The starting design is a 74-residue minibinder that lays three helices against a mostly helical face of a YheC/YheD family protein from Paenibacillus. All structures here are models, and every effect on binding is a computed estimate that no experiment has checked.

Target sequence: MLTQAGEPFDIRVLMQKNDRGRWAMTGMAARIGTPDSITSNLHGGGRAVSVLPFLKREYDPERAERLMEQLHAYSERIPPLLEARHGRLMEVGLDYGIDREARMWLLEVNSKPGRTVFRQTGEREAAVKSVENPILYARYVLGRHLRRVSP

Starting binder sequence: RPDELVAALFAFDPDDEEAIERFFEVLLEVFGDFSPGHRDLLRRVLEVTLARTFGLDDEQFENLRRVARRVLSR

Predicted structure:
Amino acid sequence: MLTQAGEPFDIRVLMQKNDRGRWAMTGMAARIGTPDSITSNLHGGGRAVSVLPFLKREYDPERAERLMEQLHAYSERIPPLLEARHGRLMEVGLDYGIDREARMWLLEVNSKPGRTVFRQTGEREAAVKSVENPILYARYVLGRHLRRVSP
Amino acid sequence: RPDELVAALFAFDPDDEEAIERFFEVLLEVFGDFSPGHRDLLRRVLEVTLARTFGLDDEQFENLRRVARRVLSR
Repeated sequence: MLTQAGEPFDIRVLMQKNDRGRWAMTGMAARIGTPDSITSNLHGGGRAVSVLPFLKREYDPERAERLMEQLHAYSERIPPLLEARHGRLMEVGLDYGIDREARMWLLEVNSKPGRTVFRQTGEREAAVKSVENPILYARYVLGRHLRRVSP
Repeated sequence: RPDELVAALFAFDPDDEEAIERFFEVLLEVFGDFSPGHRDLLRRVLEVTLARTFGLDDEQFENLRRVARRVLSR
């Protein structure tokens, strides 16, 4: 949706299964565009910043904290629902919009989410987890499979 | 162990078959011992996982498959 300055933005949350096969939040980022940002975002022209400082700037500290709680709460509930409908998933990207009245909307669900946004925010732990978790989850799944089929 | 995996992830280069080979050697340590009969399953799981994780194009995916077959076909 739009910032106070009229810039389009969304909140990307990356949810992944961890090394124990449980859904967890790997990271989140606010993605901010320019007036032609849809074209620029497809070509990598947008910016990514940390979510909490961005929300505090765009709304107020109290609304920002409530929005953070909502981001966590919705992001924890959505991946199991998607699995119930579409079969097993390892990760999803959730794109949220927030309007000027601080109401949250799920704009998009991505089954092949990118990872470059966390390098742009400088959040090294999220950047590492975003590539590490798929590998460790593969080990977890393979380990469970071999125990079931081994003599 | 986890530190070796993180270092290998930063050194991974899908255009360089020697880098891919070194990466698979670390993955074998992380995944532990597999029987010869299970290495084909491990290979296929890793190919799909890595291609998705790093967003590999077709040429890079073929590099990955070529190296994985060589390293995991024991």

The binder's first helix rests Val6, Leu9 and Phe10 along a stretch of the target running from Val128 to Ile135. From the second helix, Leu27 and Phe31 meet target Ile135, with Phe31 also reaching Ala138, Arg139 and Leu142. Loop residue Phe34 and the start of the third helix cover target Leu142 and Leu146. Farther along that helix, Thr49 and Thr53 sit against target Pro134, and Arg52 forms a salt bridge with target Glu91. Throughout, residues numbered 90 or higher belong to the target.

The first candidate mutates proline 2 to asparagine, and predicted affinity increases. The proline has no lasting contact with the target, whereas the asparagine grazes Glu132, and neighboring Arg1 gains a salt bridge to Glu125. Removing the rigid ring may let the binder's tip settle closer to these acidic residues. Asn2 is carried forward.

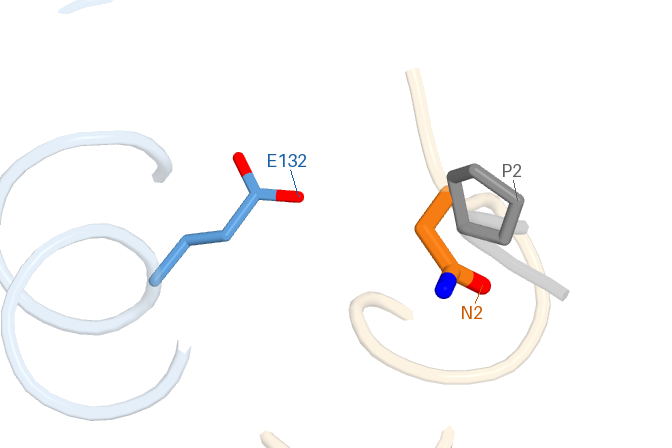
Proline 2 to asparagine beside Glu132, with the old side chain in gray, the new one in orange and target residues in blue. Here and below, any dashes link polar atoms that lie close in one sampled model; a bond that most other predictions lack is treated as absent in the text.

Leucine 27 to alanine, leucine 42 to histidine and valine 45 to isoleucine together score far below the best design so far. The original residues touch target Ile135, Leu142 and Ala138, mostly lightly, and the candidate cannot be placed reliably on the target. Shrinking one leucine and making another polar could weaken both the hydrophobic face and the binder's core, though the mutations cannot be judged separately.

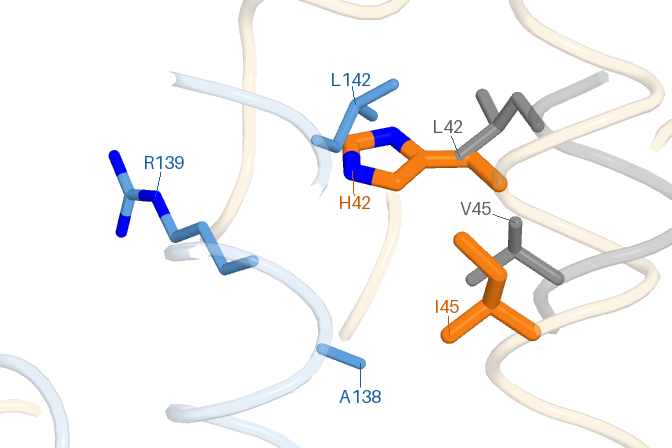
Leucine 42 to histidine and valine 45 to isoleucine, with target Ala138, Arg139 and Leu142.

With glycine 32 to serine, leucine 42 to isoleucine and threonine 49 to valine, the binder comes out far ahead in the prediction. Position 32 stays off the target, and Ile42 touches Leu142 more lightly than leucine does. Val49 keeps Pro134 and Ile135, though not Ala138, and offers these nonpolar residues a methyl in place of a hydroxyl. In the loop, Asp33 gains a salt bridge to target Arg139 and Phe34 spreads onto Arg139 and Gly143, while Leu5 and Val30 lose some packing. A better-seated loop may explain the gain, but no single mutation can take the credit. All three are kept.

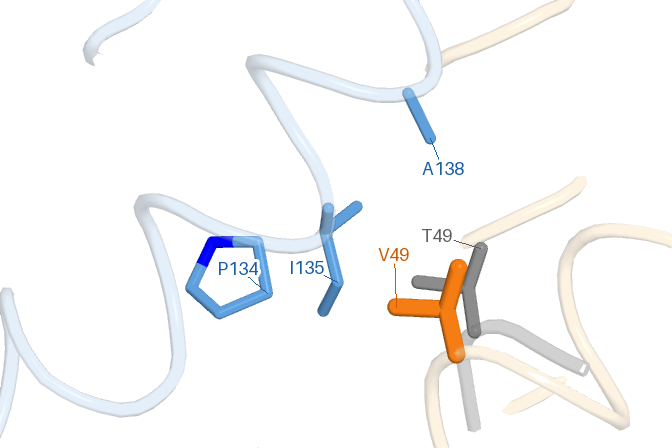
Threonine 49 to valine, with target Pro134, Ile135 and Ala138.

Mutating leucine 5 to valine lowers predicted affinity. Leucine only brushes target Glu132 and Ile135, but the shorter valine holds neither. Arg1 also loses a salt bridge with Glu132 and Phe31 comes off Leu142, although Leu50 gains Ile135. The leucine's reach seems to matter more than its light contacts suggest, and it stays.

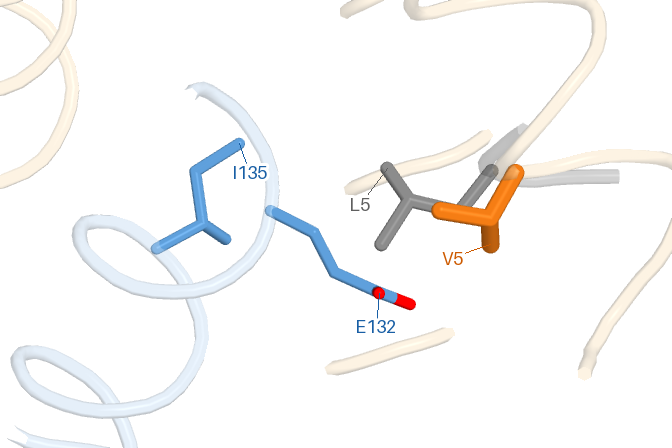
Leucine 5 to valine, with target Glu132 and Ile135.

A candidate combining arginine 1 to serine, phenylalanine 10 to methionine and aspartate 33 to proline is inferior by the score. Ser1 gives up the pairing with target Glu132, and Met10 only skims Arg124 and Val128, where the ring sits firmly. Pro33 loses the aspartate's salt bridges to Arg139 and Arg148 and its backbone hydrogen bond with Val149. Proline has neither a charge nor a backbone NH, which makes it a plausible source of the decline.

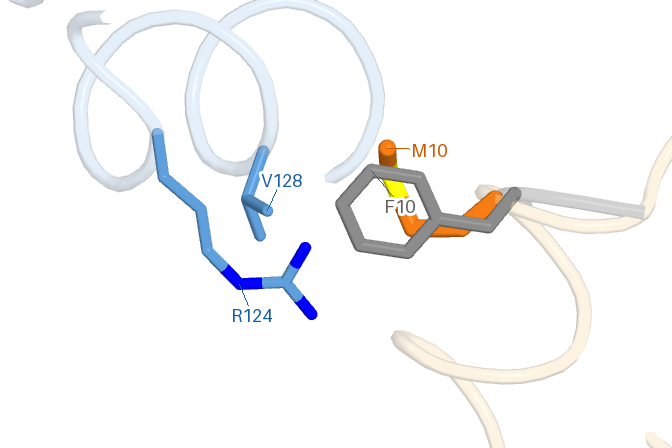
Phenylalanine 10 to methionine, with target Arg124 and Val128.

Leucine 5 to alanine is expected to give a much weaker binder. Like valine, alanine falls short of target Glu132 and Ile135, and Phe31 again leaves Leu142. The penalty grows as the side chain shrinks, suggesting that bulk here helps seat the binder's helices.

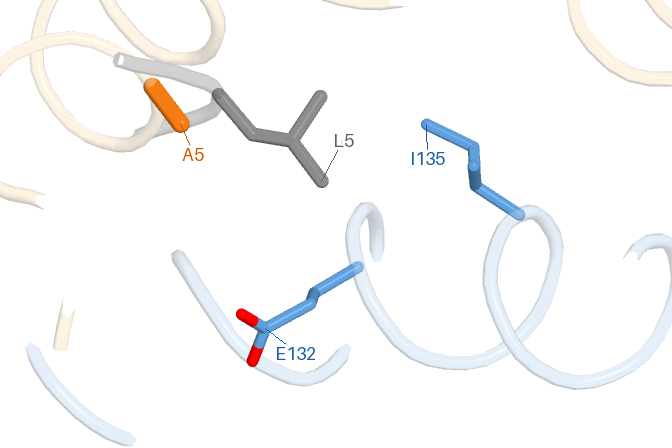
Leucine 5 to alanine, with target Glu132 and Ile135.

The combination of leucine 9 to glutamate, phenylalanine 23 to methionine and proline 36 to tyrosine falls far behind in the prediction. Glu9 retains target Val131 but no longer lies against Glu132, whose charge may repel it. Met23 and Tyr36 lose their predecessors' faint contacts with Ile135 and Val149, respectively. Packing also suffers elsewhere, as Phe31 leaves Ile135 and Val45 leaves Leu142.

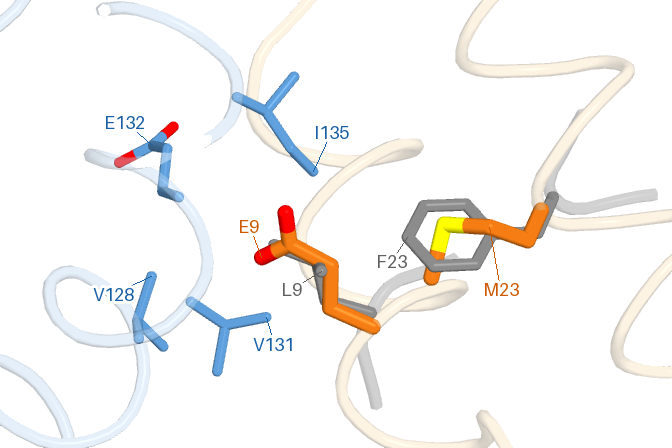
Leucine 9 to glutamate and phenylalanine 23 to methionine, with target Val128, Val131, Glu132 and Ile135.

Arginine 1 to proline leaves predicted affinity essentially unchanged. The arginine pairs with target Glu132 but also sits near the positive Lys129, while proline just grazes Glu132. Attraction and repulsion may roughly cancel, or an exposed terminal salt bridge may simply be worth little. Arg1 remains.

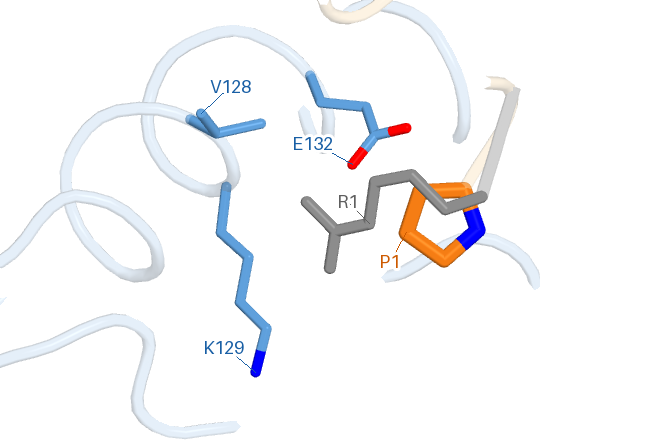
Arginine 1 to proline, with target Val128, Lys129 and Glu132.

Aspartate 33 to glutamate, valine 45 to isoleucine and leucine 46 to valine score about level with the best design so far. Glu33 trades the aspartate's polar bonds for a slight touch on target Arg139. Ile45 meets Leu142 more loosely and brushes Ala138, and position 46 stays marginal against Ile135. Leu27 and Phe31 lose Ile135, but Leu5 gains Ile135 and Leu136 and Val6 gains Glu132, which may compensate. None of the mutations is adopted.

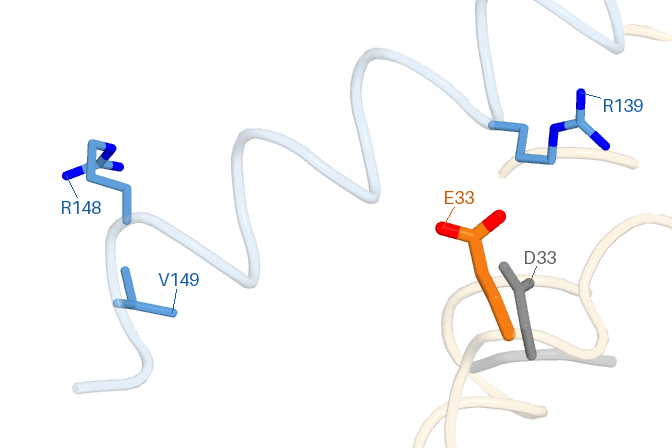
Aspartate 33 to glutamate, with target Arg139, Arg148 and Val149.

Predicted affinity decreases with arginine 1 to glutamate, proline 36 to alanine and leucine 41 to methionine. Glu1 and Ala36 have no stable target contacts, so the salt bridge to Glu132 and the light touch on Val149 disappear. Met41 adds target Leu142 to the existing contact with Leu146, yet Phe31 loses Leu142. The methionine may be redistributing the packing more than adding to it.

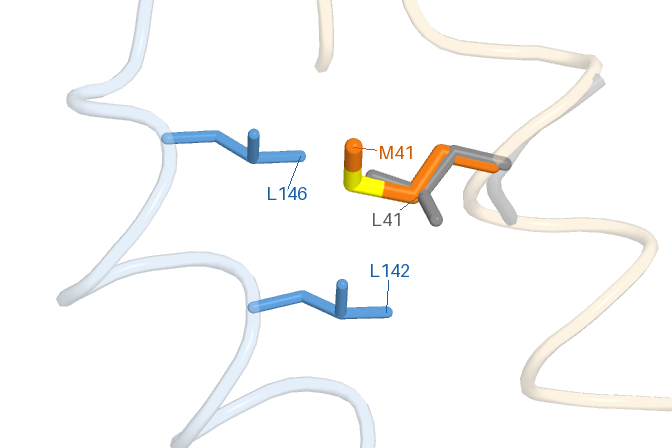
Leucine 41 to methionine, with target Leu142 and Leu146.

Next, leucine 41 to phenylalanine, valine 49 to arginine and arginine 52 to lysine make the design far inferior by the score. No dependable bound arrangement emerges. In the best design so far, Leu41 covers target Leu146, Val49 covers Pro134 and Ile135, and Arg52 bonds to Glu91 and the backbone of Ser111. A long, charged side chain at 49 looks ill suited to its nonpolar surroundings, and lysine offers fewer hydrogen-bond donors than arginine, but either explanation is an inference.

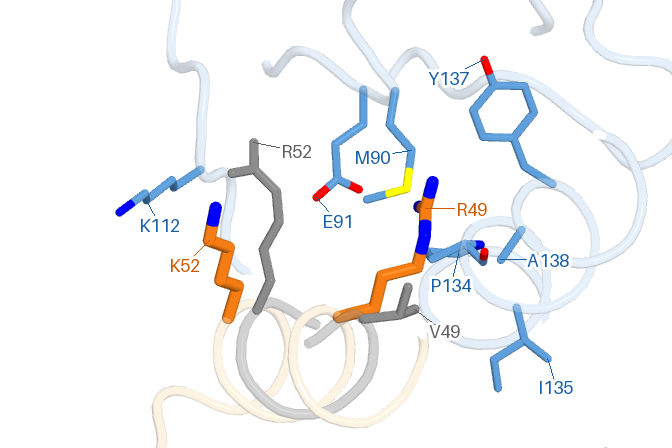
Valine 49 to arginine and arginine 52 to lysine, overlaid on the earlier design's pose near target Glu91, Lys112, Pro134 and Ile135.

A candidate carrying leucine 5 to glutamate, phenylalanine 31 to tyrosine and valine 49 to isoleucine is predicted to bind much more weakly. Tyr31 keeps target Arg139 and Leu142, and exchanges packing on Ile135 for hydrogen bonding to the target backbone. Ile49 extends to Met90 and Ala138, and Phe10 gains a backbone hydrogen bond with Arg119. However, Glu5 holds nothing and Val6 loses Val128. Losing Leu5 fits the earlier results, and burying a hydroxyl at 31 may carry its own cost.

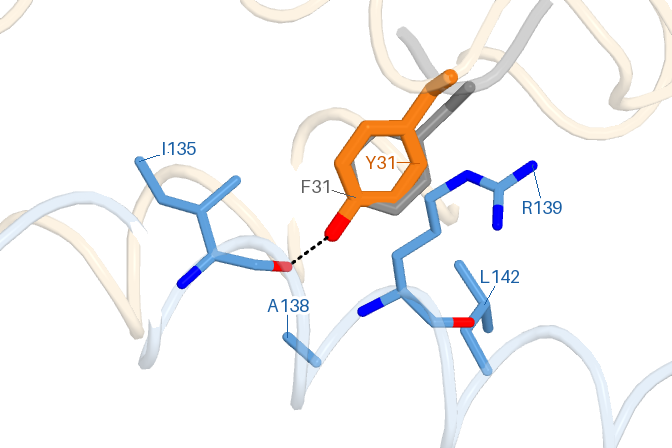
Phenylalanine 31 to tyrosine, with target Ile135, Ala138, Arg139 and Leu142.

Arginine 1 to methionine, phenylalanine 10 to methionine and valine 49 to threonine come out roughly even with the best design so far, which is retained. Met1 drops the salt bridge to target Glu132, Met10 keeps Val128 but not Arg124, and Leu50 gains packing on Ile135. Thr49 covers Pro134 and Ile135 just as valine does. A small branched shape may thus count for more at 49 than the absence of a hydroxyl.

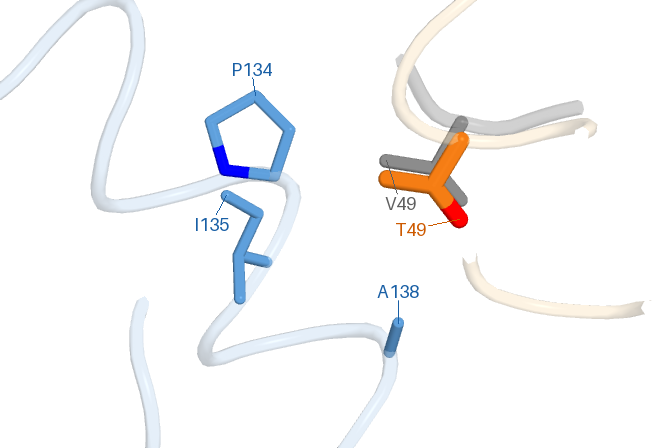
Valine 49 to threonine, with target Pro134, Ile135 and Ala138.

With leucine 9 to phenylalanine, leucine 27 to arginine and phenylalanine 54 to lysine, predicted affinity drops steeply, and the model finds no convincing placement. The original Leu9 and Phe54 share target Val131, while Leu27 rests on Ile135. Two charges and a bulkier ring probably fit poorly against this closely packed hydrophobic strip.

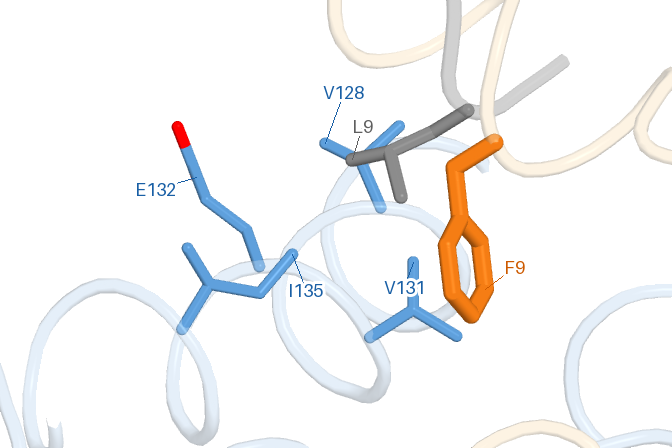
Leucine 9 to phenylalanine, overlaid on the earlier design's pose with target Val128, Val131, Glu132 and Ile135.

Arginine 1 to glutamate, phenylalanine 34 to glycine and histidine 38 to valine together score far below the best design so far. The candidate's position on the target is too uncertain to assign contacts. Besides removing the salt bridge to Glu132, the mutations delete a ring spanning target Arg139, Leu142, Gly143 and Leu146 and shorten another side chain on Leu146. Uncovering this end of the target helix is a likely cause.

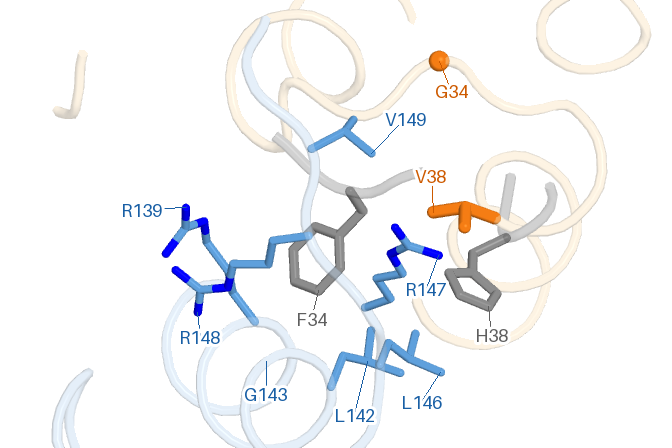
Phenylalanine 34 to glycine and histidine 38 to valine, overlaid on the earlier design's pose near target Arg139, Leu142, Gly143 and Leu146.

Mutating phenylalanine 10 to tryptophan, serine 35 to tryptophan and isoleucine 42 to tyrosine puts the binder far behind in the prediction, again without a trustworthy pose. Beforehand, Phe10 lies on target Arg124 and Val128, Ser35 makes a backbone hydrogen bond with Arg147, and Ile42 just reaches Leu142. Three larger aromatic side chains may crowd the interface or distort the binder itself.

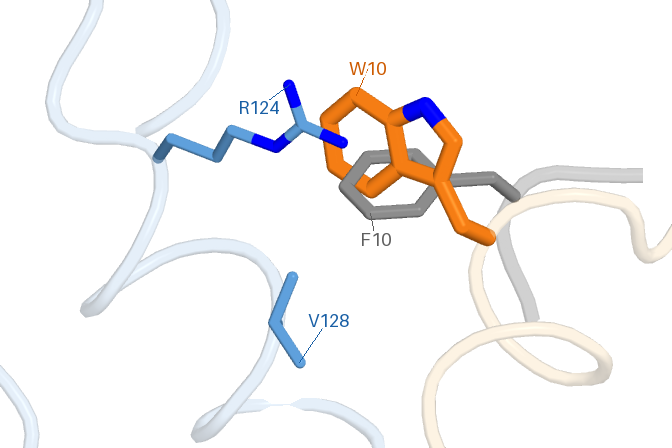
Phenylalanine 10 to tryptophan, with target Arg124 and Val128.

Phenylalanine 10 to methionine, alanine 19 to leucine and leucine 50 to valine yield what is expected to be a stronger binder. Met10 keeps target Val128 and releases Arg124, position 19 remains off the target, and Val50 brushes Ile135 as the leucine does. Thr53 gains Pro134 while Val49 loses Ile135. These contacts do not explain the gain. Since Met10 also appears in candidates that score lower or level, better packing within the binder from the other two mutations is one possibility. All three are carried forward.

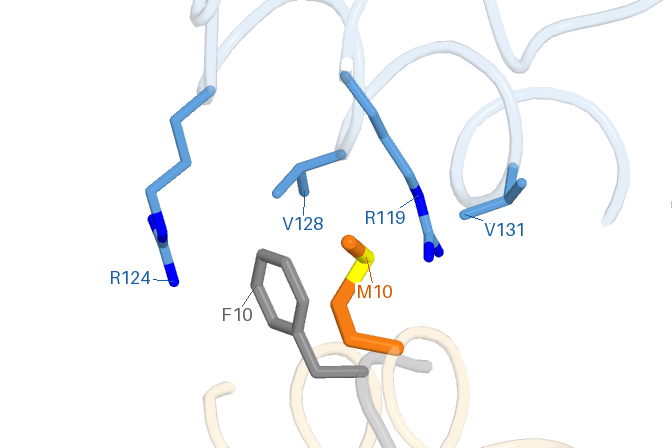
Phenylalanine 10 to methionine, with target Arg119, Arg124, Val128 and Val131.

Leucine 9 to alanine scores below this new best design. Alanine still touches target Val131 but cannot reach Glu132. Phe23 and Val49 pick up Ile135, while Arg52 loses its salt bridge to Glu91 and Thr53 leaves Pro134. The smaller side chain appears to let the whole binder shift, so Leu9 stays.

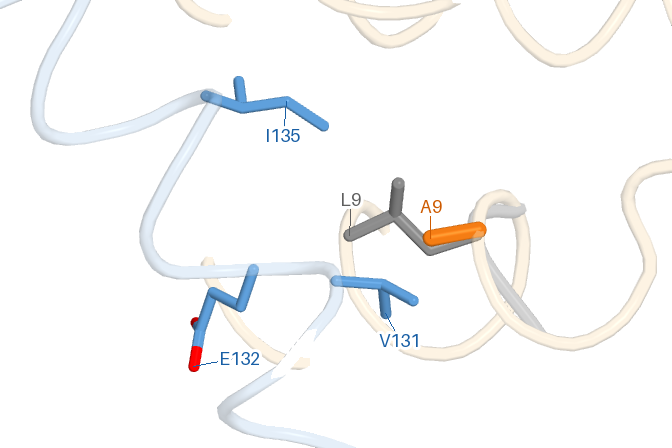
Leucine 9 to alanine, with target Val131, Glu132 and Ile135.

Arginine 1 to serine, aspartate 33 to proline and arginine 52 to tyrosine reduce predicted affinity. Ser1 loses the salt bridges to target Glu125 and Glu132, and Pro33 cannot pair with Arg139. Tyr52 lies against Met90 and hydrogen-bonds to Glu91, replacing the arginine's salt bridge and its bond to Ser111. New packing by Phe31, Leu41 and Val49 apparently fails to offset the lost charge pairs and Val45's departure from Leu142.

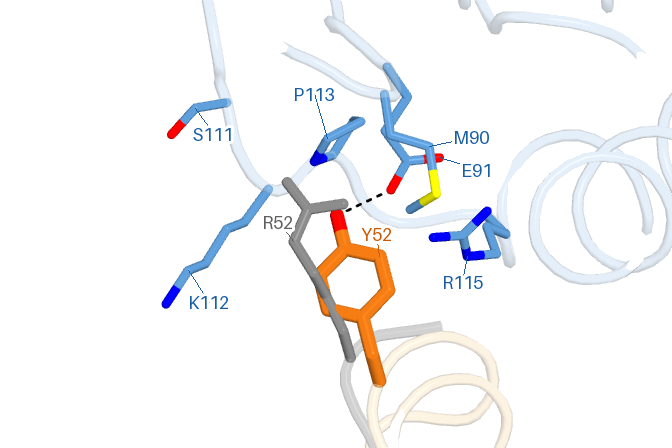
Arginine 52 to tyrosine, with target Met90, Glu91, Ser111 and Lys112.

The best design overall carries Asn2, Met10, Leu19, Ser32, Ile42, Val49 and Val50. It scores far above the starting design, and its interface is modeled with confidence.

Final binder sequence: RNDELVAALMAFDPDDEELIERFFEVLLEVFSDFSPGHRDLIRRVLEVVVARTFGLDDEQFENLRRVARRVLSR

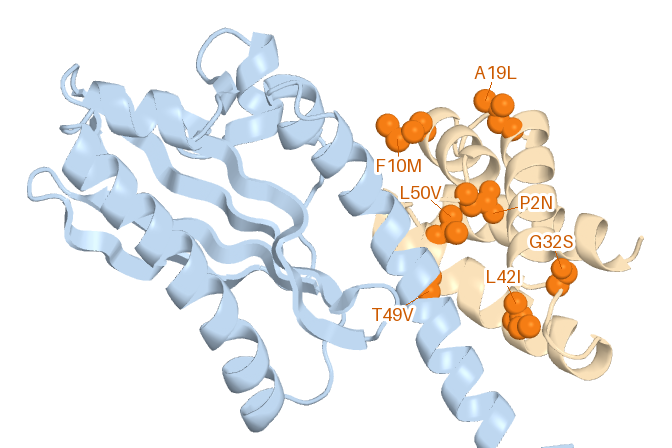
The final complex, with the target in pale blue, the binder in pale orange and the side chains that differ from the start as orange spheres.

For this target, the predictions favor continuous hydrophobic cover along the strip formed by Val128, Val131, Pro134, Ile135, Leu142 and Leu146. The clearest evidence is for leucine at binder positions 5 and 9, where shortening either alone lowers predicted affinity. Evidence from combined mutations supports Leu27 and Phe31 over Ile135, Phe34 and His38 toward Leu146, and Phe54 on Val131. Position 49 suits a small branched residue such as valine or threonine, and position 10 accepts phenylalanine or methionine against Val128.

At the edges, the predictions lean toward Arg52 facing target Glu91 and an acidic residue at 33 facing Arg139, though neither is tested alone. Arg1 can be replaced despite its salt bridge, while asparagine is preferred to proline at position 2. The changes to avoid, by these estimates, are putting charges into the hydrophobic strip, trimming the side chains that cover it, and adding several bulky aromatics at once. Proline at 33 also warrants caution, although it is only ever tried alongside Ser1 and other mutations.